# Nanobody substitutions against a coenzyme Q-binding START domain protein

A surface that interleaves charged and greasy side chains poses a chemical problem: a binder must cover the hydrocarbon without stranding the charges away from water. The site examined here, on the coenzyme Q-binding protein COQ10 START domain-containing protein from a SAR86 cluster bacterium, had this character. One strand placed Glu8 and Glu9 between Tyr7 and Phe10, with a leucine-bearing loop and a helix nearby.

All structures and effects on binding described here came from a prediction model, and none was measured in a laboratory.

Target sequence: MPSNFNYEEFIAKDSKEVFELISNFEDYKNFLPGCTDSEILSRTKDYDIGRLNFNFFNKDYFIESRNSKMPTELNIKQLKGPFNSLDASWKVVEKDLGCLVIFSVEFNAPILLRPFMQQSLIDTFASKFISAFLKKVS

Starting nanobody sequence: DVQLVESGGGLVQPGGSLRLSCAASESTFRFQTMAWYRQGPGEQRELVAVIGILGKTTYADSVKGRFTISRDNAKNMVYLLMSNLRPEDTAVYYCNRLRDSPWGQGTQVTVSS

The predicted pose of the binder on its target:
Amino acid sequence: MPSNFNYEEFIAKDSKEVFELISNFEDYKNFLPGCTDSEILSRTKDYDIGRLNFNFFNKDYFIESRNSKMPTELNIKQLKGPFNSLDASWKVVEKDLGCLVIFSVEFNAPILLRPFMQQSLIDTFASKFISAFLKKVS
Amino acid sequence: DVQLVESGGGLVQPGGSLRLSCAASESTFRFQTMAWYRQGPGEQRELVAVIGILGKTTYADSVKGRFTISRDNAKNMVYLLMSNLRPEDTAVYYCNRLRDSPWGQGTQVTVSS
Repeated sequence: MPSNFNYEEFIAKDSKEVFELISNFEDYKNFLPGCTDSEILSRTKDYDIGRLNFNFFNKDYFIESRNSKMPTELNIKQLKGPFNSLDASWKVVEKDLGCLVIFSVEFNAPILLRPFMQQSLIDTFASKFISAFLKKVS
Repeated sequence: DVQLVESGGGLVQPGGSLRLSCAASESTFRFQTMAWYRQGPGEQRELVAVIGILGKTTYADSVKGRFTISRDNAKNMVYLLMSNLRPEDTAVYYCNRLRDSPWGQGTQVTVSS
């Protein structure tokens, strides 16, 4: 059974500037909670292969992902990592006076991790990640 | 969540004030960025004010300092307090979210001496 989280917020800044900040994958280590490294392992015309390393509660995790970047949308699909599947997206929609930032993630946790994937914990982690991005673009 | 219902419009003299209300038919209102728009005679609809989920506000330059957007998440309401009104503020006012959503009927504001 997949879990999901969706979020939106208005940012009174140029949409291209906001998207450049959000989509700068290699900068994530400098502001995402628990993120200890962020790299692009390879680049192609159609997508990048990225890697994020995290440390939470003195345990190390990593996610390798296929990152597909379009003019206003970044899609991140787990290739290797702790979830059975994870698909995340950022979309930045131009609006008068600024832009609307939209984040979505859908994921399936393995059975052993399901007790830790309560909605309140998901909301807490997602909120921290979102807050870090919002602070970066403000 | 189906409809947004605007109210509070009317005829007012220049320099006057009005408070517009927008009732949302609930459920996910508190998780949505909300906005007021207006459309004057023969004009395209323009964004006037935005209020974010946490209450941060943004205004068009033409209304900054005169209009105040606010929200009441417990009542699923968005408000627009308009002060020091001018004839050029004459328009139908609509509330909506910033995503693709059906428009309500709006509420007419007419500023005339």

Residues were numbered sequentially along each chain rather than by an antibody scheme. Each design carried one substitution in the nanobody and was compared with the incumbent, the best design up to that point.

## The loops around the acidic strand

The first design, p.Arg99Ser in CDR3, was predicted to be very harmful. Arg99 had formed a salt bridge with target Glu8 and rested against target Ile102, whereas serine only grazed target Glu8 and Leu100. Binder Ile53 also lost its contacts with target Glu8 and Glu9, which suggested a disturbance reaching beyond the missing charge.

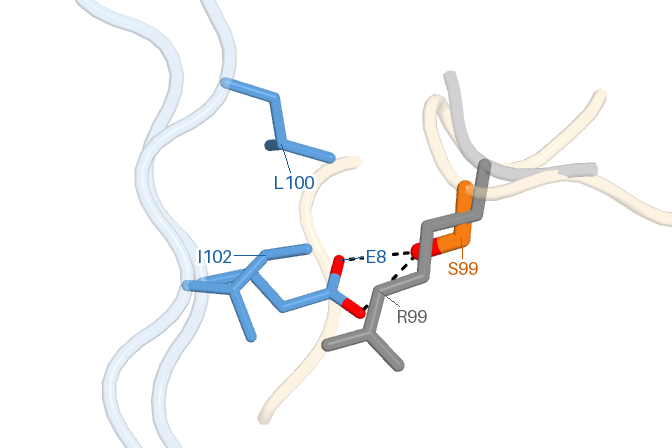
Substitution p.Arg99Ser with target Glu8, Leu100 and Ile102, showing the old side chain in gray, the new one in orange and the target's residues in blue. Only one of the repeated predictions is pictured each time, with dashes for its possible hydrogen bonds; the text follows the consensus of the predictions, so the two can differ.

In CDR1, p.Thr33Arg was expected to reduce affinity sharply. Thr33 had hydrogen-bonded to target Glu9 and, through its backbone, to target Glu8. With arginine, the model could not place the nanobody reliably. Although its charge complemented the glutamates, the long side chain probably did not fit so close to the strand.

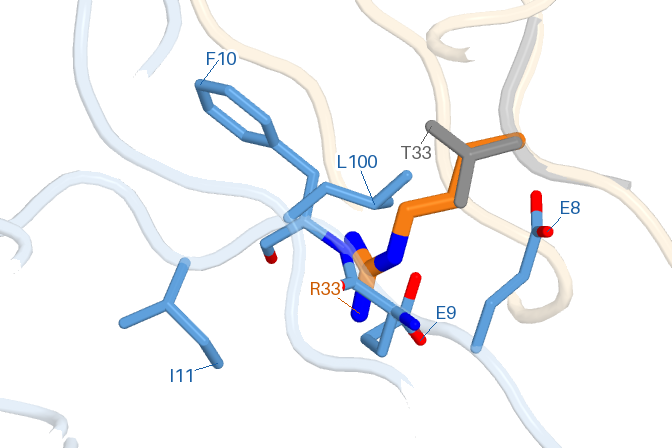
Substitution p.Thr33Arg, laid onto the earlier design's pose, with target Glu8, Glu9, Phe10, Ile11 and Leu100.

The CDR2 substitution p.Ile53Thr came out ahead in the prediction and became the incumbent. Isoleucine had leaned on target Glu8 and made a backbone hydrogen bond to target Glu9. Threonine kept that bond, lay against target Tyr7 and Glu9, and hydrogen-bonded to both, so its hydroxyl appeared to suit this partly polar patch. Elsewhere, binder Arg30 gained a salt bridge with target Asp123 and binder Phe31 met target Phe5 and Tyr7, while binder Thr33 lost its backbone bond to target Glu8.

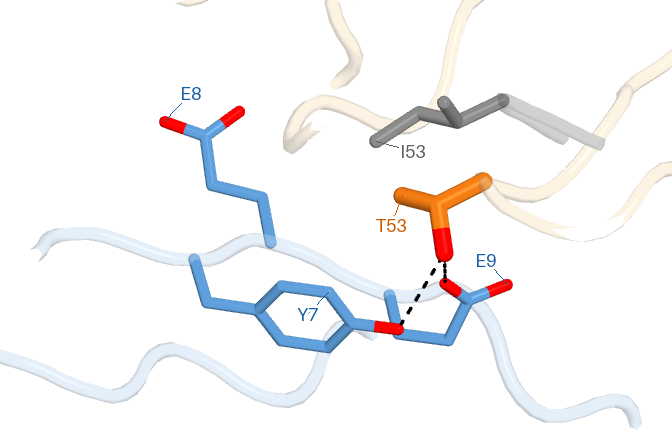
Substitution p.Ile53Thr with target Tyr7, Glu8 and Glu9.

## CDR2 and the helix-facing side of CDR1

With p.Thr58Phe in CDR2, the design scored below the incumbent. Threonine had touched both Phe10 and Leu97 of the target. The aromatic ring kept Phe10 but exchanged Leu97 for Ala12, and the added hydrophobic bulk apparently did not make up for losing the leucine.

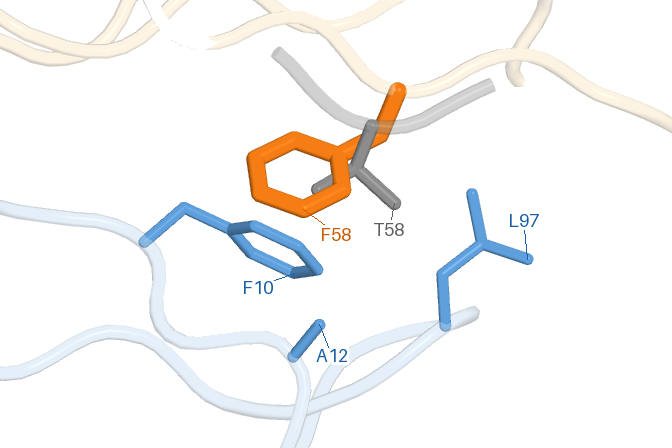
Substitution p.Thr58Phe with target Phe10, Ala12 and Leu97.

Also in CDR2, p.Gly52His came out far behind in the prediction. Glycine had made only glancing contact with target Glu9, and the histidine variant yielded no dependable binding arrangement. Glycine may have mattered for the room it left, or for backbone angles that other residues adopt poorly.

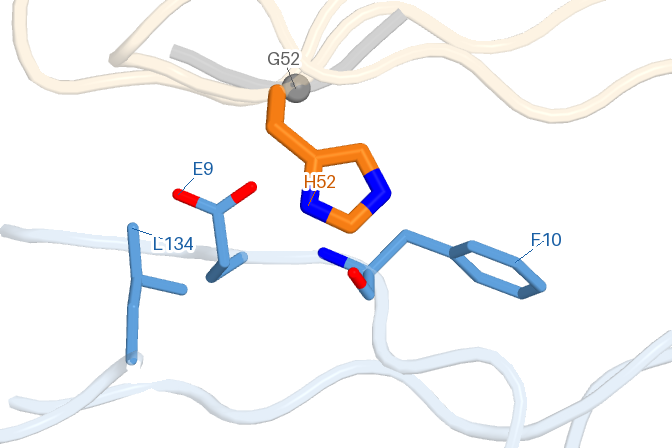
Substitution p.Gly52His with target Glu9, Phe10 and Leu134.

The CDR1 substitution p.Arg30Leu was predicted to be harmful. Arginine had paired with Asp123 on the target helix, while leucine found no consistent partner. A shorter, uncharged side chain had little to offer a carboxylate, so the lost salt bridge was the likely cause.

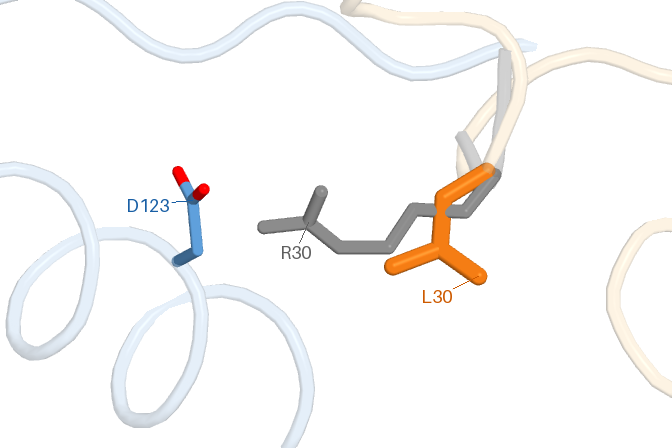
Substitution p.Arg30Leu with target Asp123.

## Side chains near target Glu8

Made again, now in the Thr53 background, p.Arg99Ser was expected to enhance affinity and was carried forward. Arginine had lain along target Glu8, Leu100 and Ile102 and formed a salt bridge with the glutamate. Serine replaced all of this with a hydrogen bond to Glu8, which still paired with binder Arg97.

The contacts alone did not explain why a smaller footprint did better. Because the two Ser99 designs differed only at position 53, Thr53 may have held the nanobody where the short serine could reach its partner.

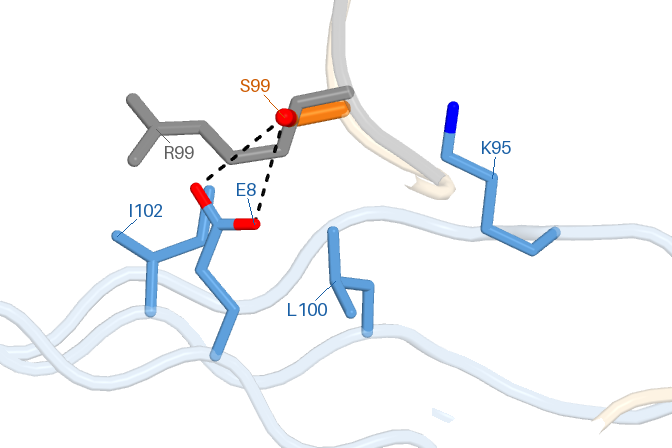
Substitution p.Arg99Ser with target Glu8, Lys95, Leu100 and Ile102.

In CDR1, p.Gln32Arg scored about level with the incumbent and was not retained. Glutamine had scarcely reached target Glu8, whereas arginine formed a salt bridge with it. The new pairing may have added little because binder Arg97 and Ser99 already engaged that carboxylate.

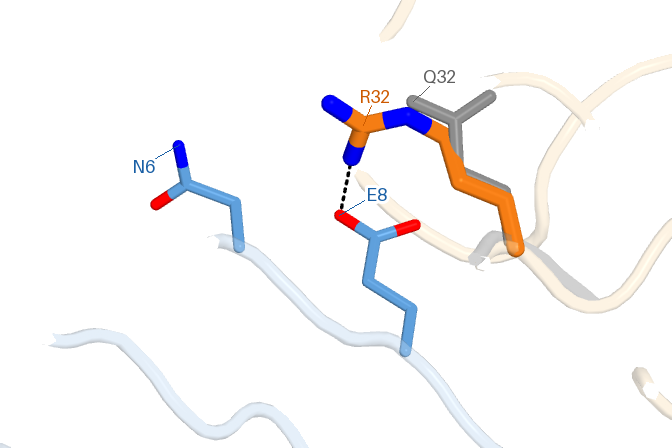
Substitution p.Gln32Arg with target Asn6 and Glu8.

## CDR2 against target Glu9 and Phe10

The design carrying p.Gly52Asn scored far below the incumbent. Asparagine pressed against target Glu9, which glycine had only brushed, and binder Thr33 gained a hydrogen bond to the same residue. These additions did not account for the decline. Taken with the histidine result, it pointed to a need for glycine's small size or backbone freedom.

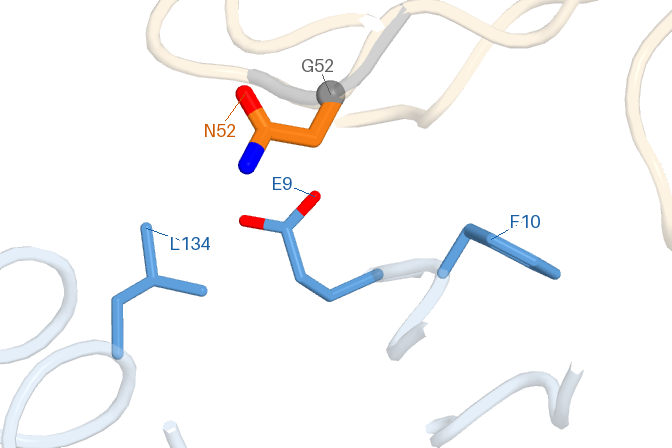
Substitution p.Gly52Asn with target Glu9, Phe10 and Leu134.

At the start of CDR2, p.Val50Glu was expected to reduce affinity greatly. Valine had sat against the ring of target Phe10, and with glutamate the position of the nanobody became uncertain. Burying a carboxylate against an aromatic ring, near an already acidic strand, was probably too costly.

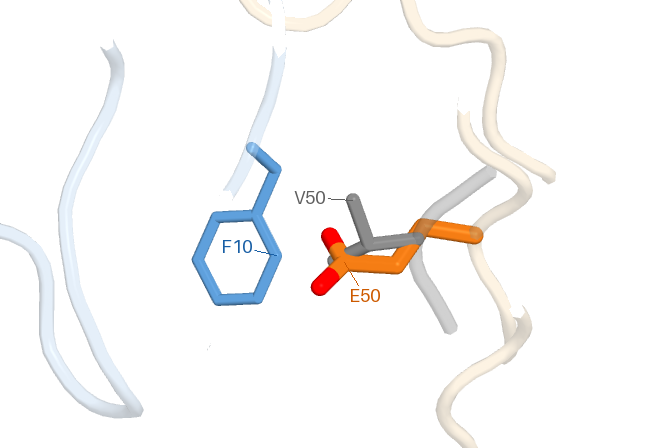
Substitution p.Val50Glu with target Phe10.

Substitution p.Thr58Asn was predicted to be strongly harmful. Like phenylalanine before it, asparagine kept target Phe10 and lost target Leu97, suggesting that threonine's compact, branched shape suited the space between them. The helix contacts shifted too: binder Phe31 left target Ala126 and Ile130 for Asp123, and binder Leu54 lost target Ile130. A hydrogen bond gained between binder Thr53 and target Tyr7 did not appear to compensate.

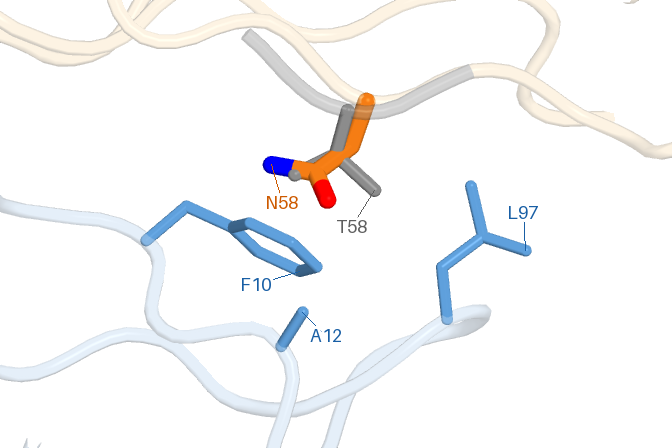
Substitution p.Thr58Asn with target Phe10, Ala12 and Leu97.

## CDR1 and CDR3 along the strand

In CDR1, p.Thr33Ser scored above the incumbent and replaced it. In the incumbent, Thr33 had paired backbone to backbone with target Glu8, hydrogen-bonded to the main chain of target Glu8 and Phe10, and rested on target Glu9 and Phe10. Serine preserved most of this but traded the additional bond to the Glu8 main chain for one to Glu9. Removing the methyl group plausibly let the hydroxyl settle better in a tight space.

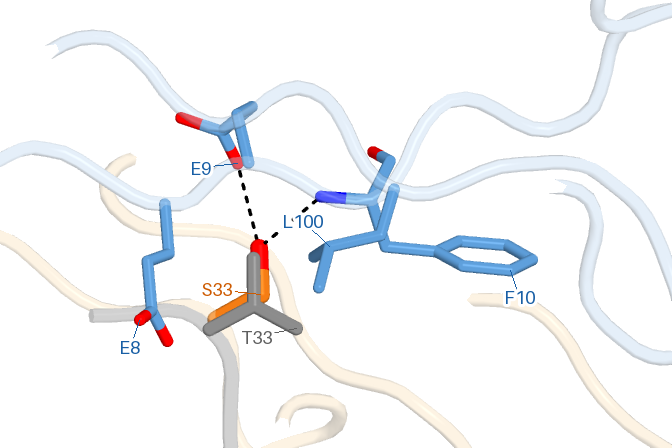
Substitution p.Thr33Ser with target Glu8, Glu9, Phe10 and Leu100.

The CDR3 substitution p.Leu98Trp fell well behind in the prediction. Leucine had fitted against target Phe10 and Leu100 while its backbone hydrogen-bonded to target Lys95. Tryptophan touched all three but lost that bond. Binder Ser33 also lost its bond to target Glu9, and binder Phe31 again moved from target Ala126 and Ile130 to Asp123. The large indole seemed to nudge the whole nanobody out of register.

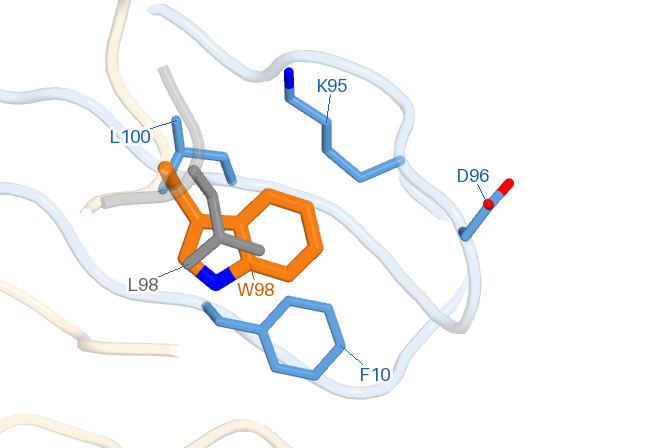
Substitution p.Leu98Trp with target Phe10, Lys95, Asp96 and Leu100.

A large drop in affinity was predicted for p.Ser33Arg. Serine had been bonded to target Glu8, Glu9 and Phe10, but arginine once more left the model without a trustworthy complex. This was consistent with a position that had room only for a short side chain.

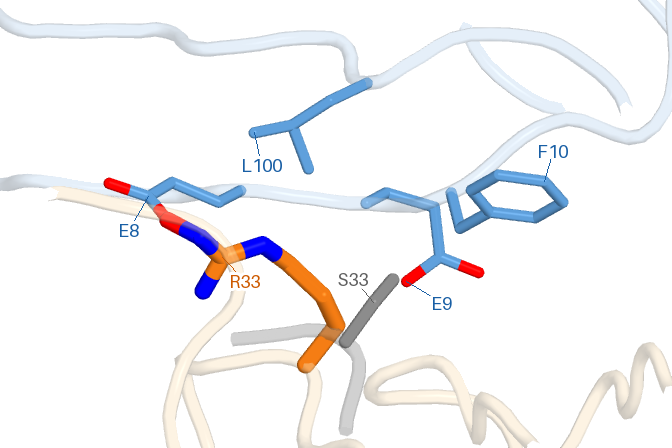
Substitution p.Ser33Arg with target Glu8, Glu9, Phe10 and Leu100.

Repeated in the Ser33 background, p.Gln32Arg was predicted to be harmless but of no benefit, and the incumbent stayed. Arginine lay against target Glu8, which glutamine had hardly contacted, this time without a salt bridge. Neither arrangement appeared to contribute much.

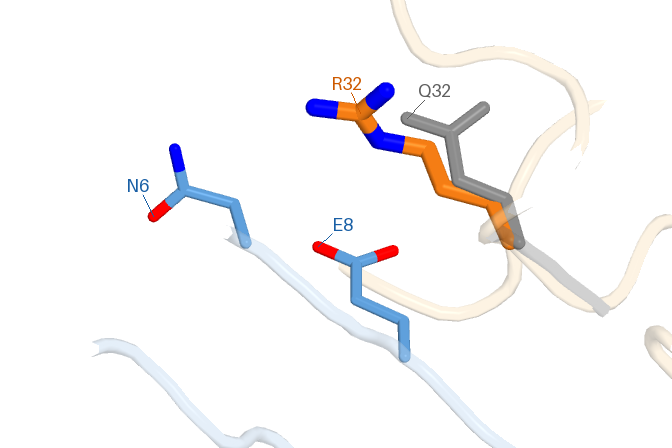
Substitution p.Gln32Arg with target Asn6 and Glu8.

## The assembled interface

The best design combined p.Ile53Thr, p.Arg99Ser and p.Thr33Ser. It scored far above the starting nanobody, and its interface was predicted with confidence.

Final nanobody sequence: DVQLVESGGGLVQPGGSLRLSCAASESTFRFQSMAWYRQGPGEQRELVAVIGTLGKTTYADSVKGRFTISRDNAKNMVYLLMSNLRPEDTAVYYCNRLSDSPWGQGTQVTVSS

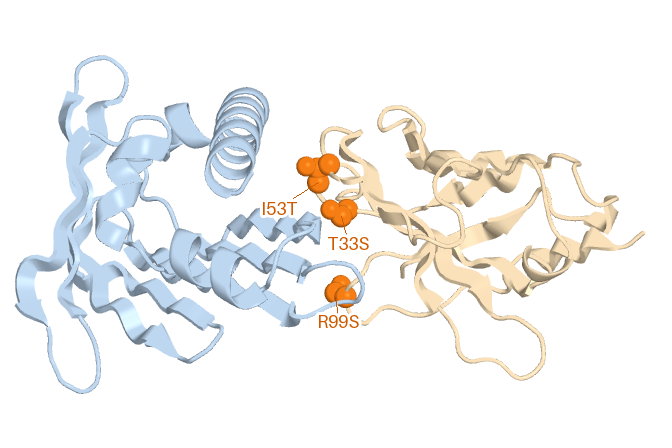
The whole final complex, with the target in pale blue, the binder in pale orange and the side chains that differ from the start as orange spheres.

Along the target strand from Tyr7 to Phe10, the predictions favored short hydroxyl side chains at binder positions 33 and 53, with serine at 99 helping only once Thr53 was present. They favored modest side chains around target Phe10, supplied by binder Val50, Thr58 and Leu98, and a positive charge at binder position 30 opposite target Asp123. The modelled interface also rested on untested binder residues: Arg97 at target Glu8, Leu47 at the loop bearing target Leu97, and Phe31 and Leu54 against the helix.

The predictions disfavored replacing binder Gly52 or Thr58, adding bulk at positions 33 or 98, and placing an acid at position 50. Extra positive charge at position 32 brought no computed gain. Despite the site's acidity, close fit and well-placed hydrogen bonds were favored over additional arginines.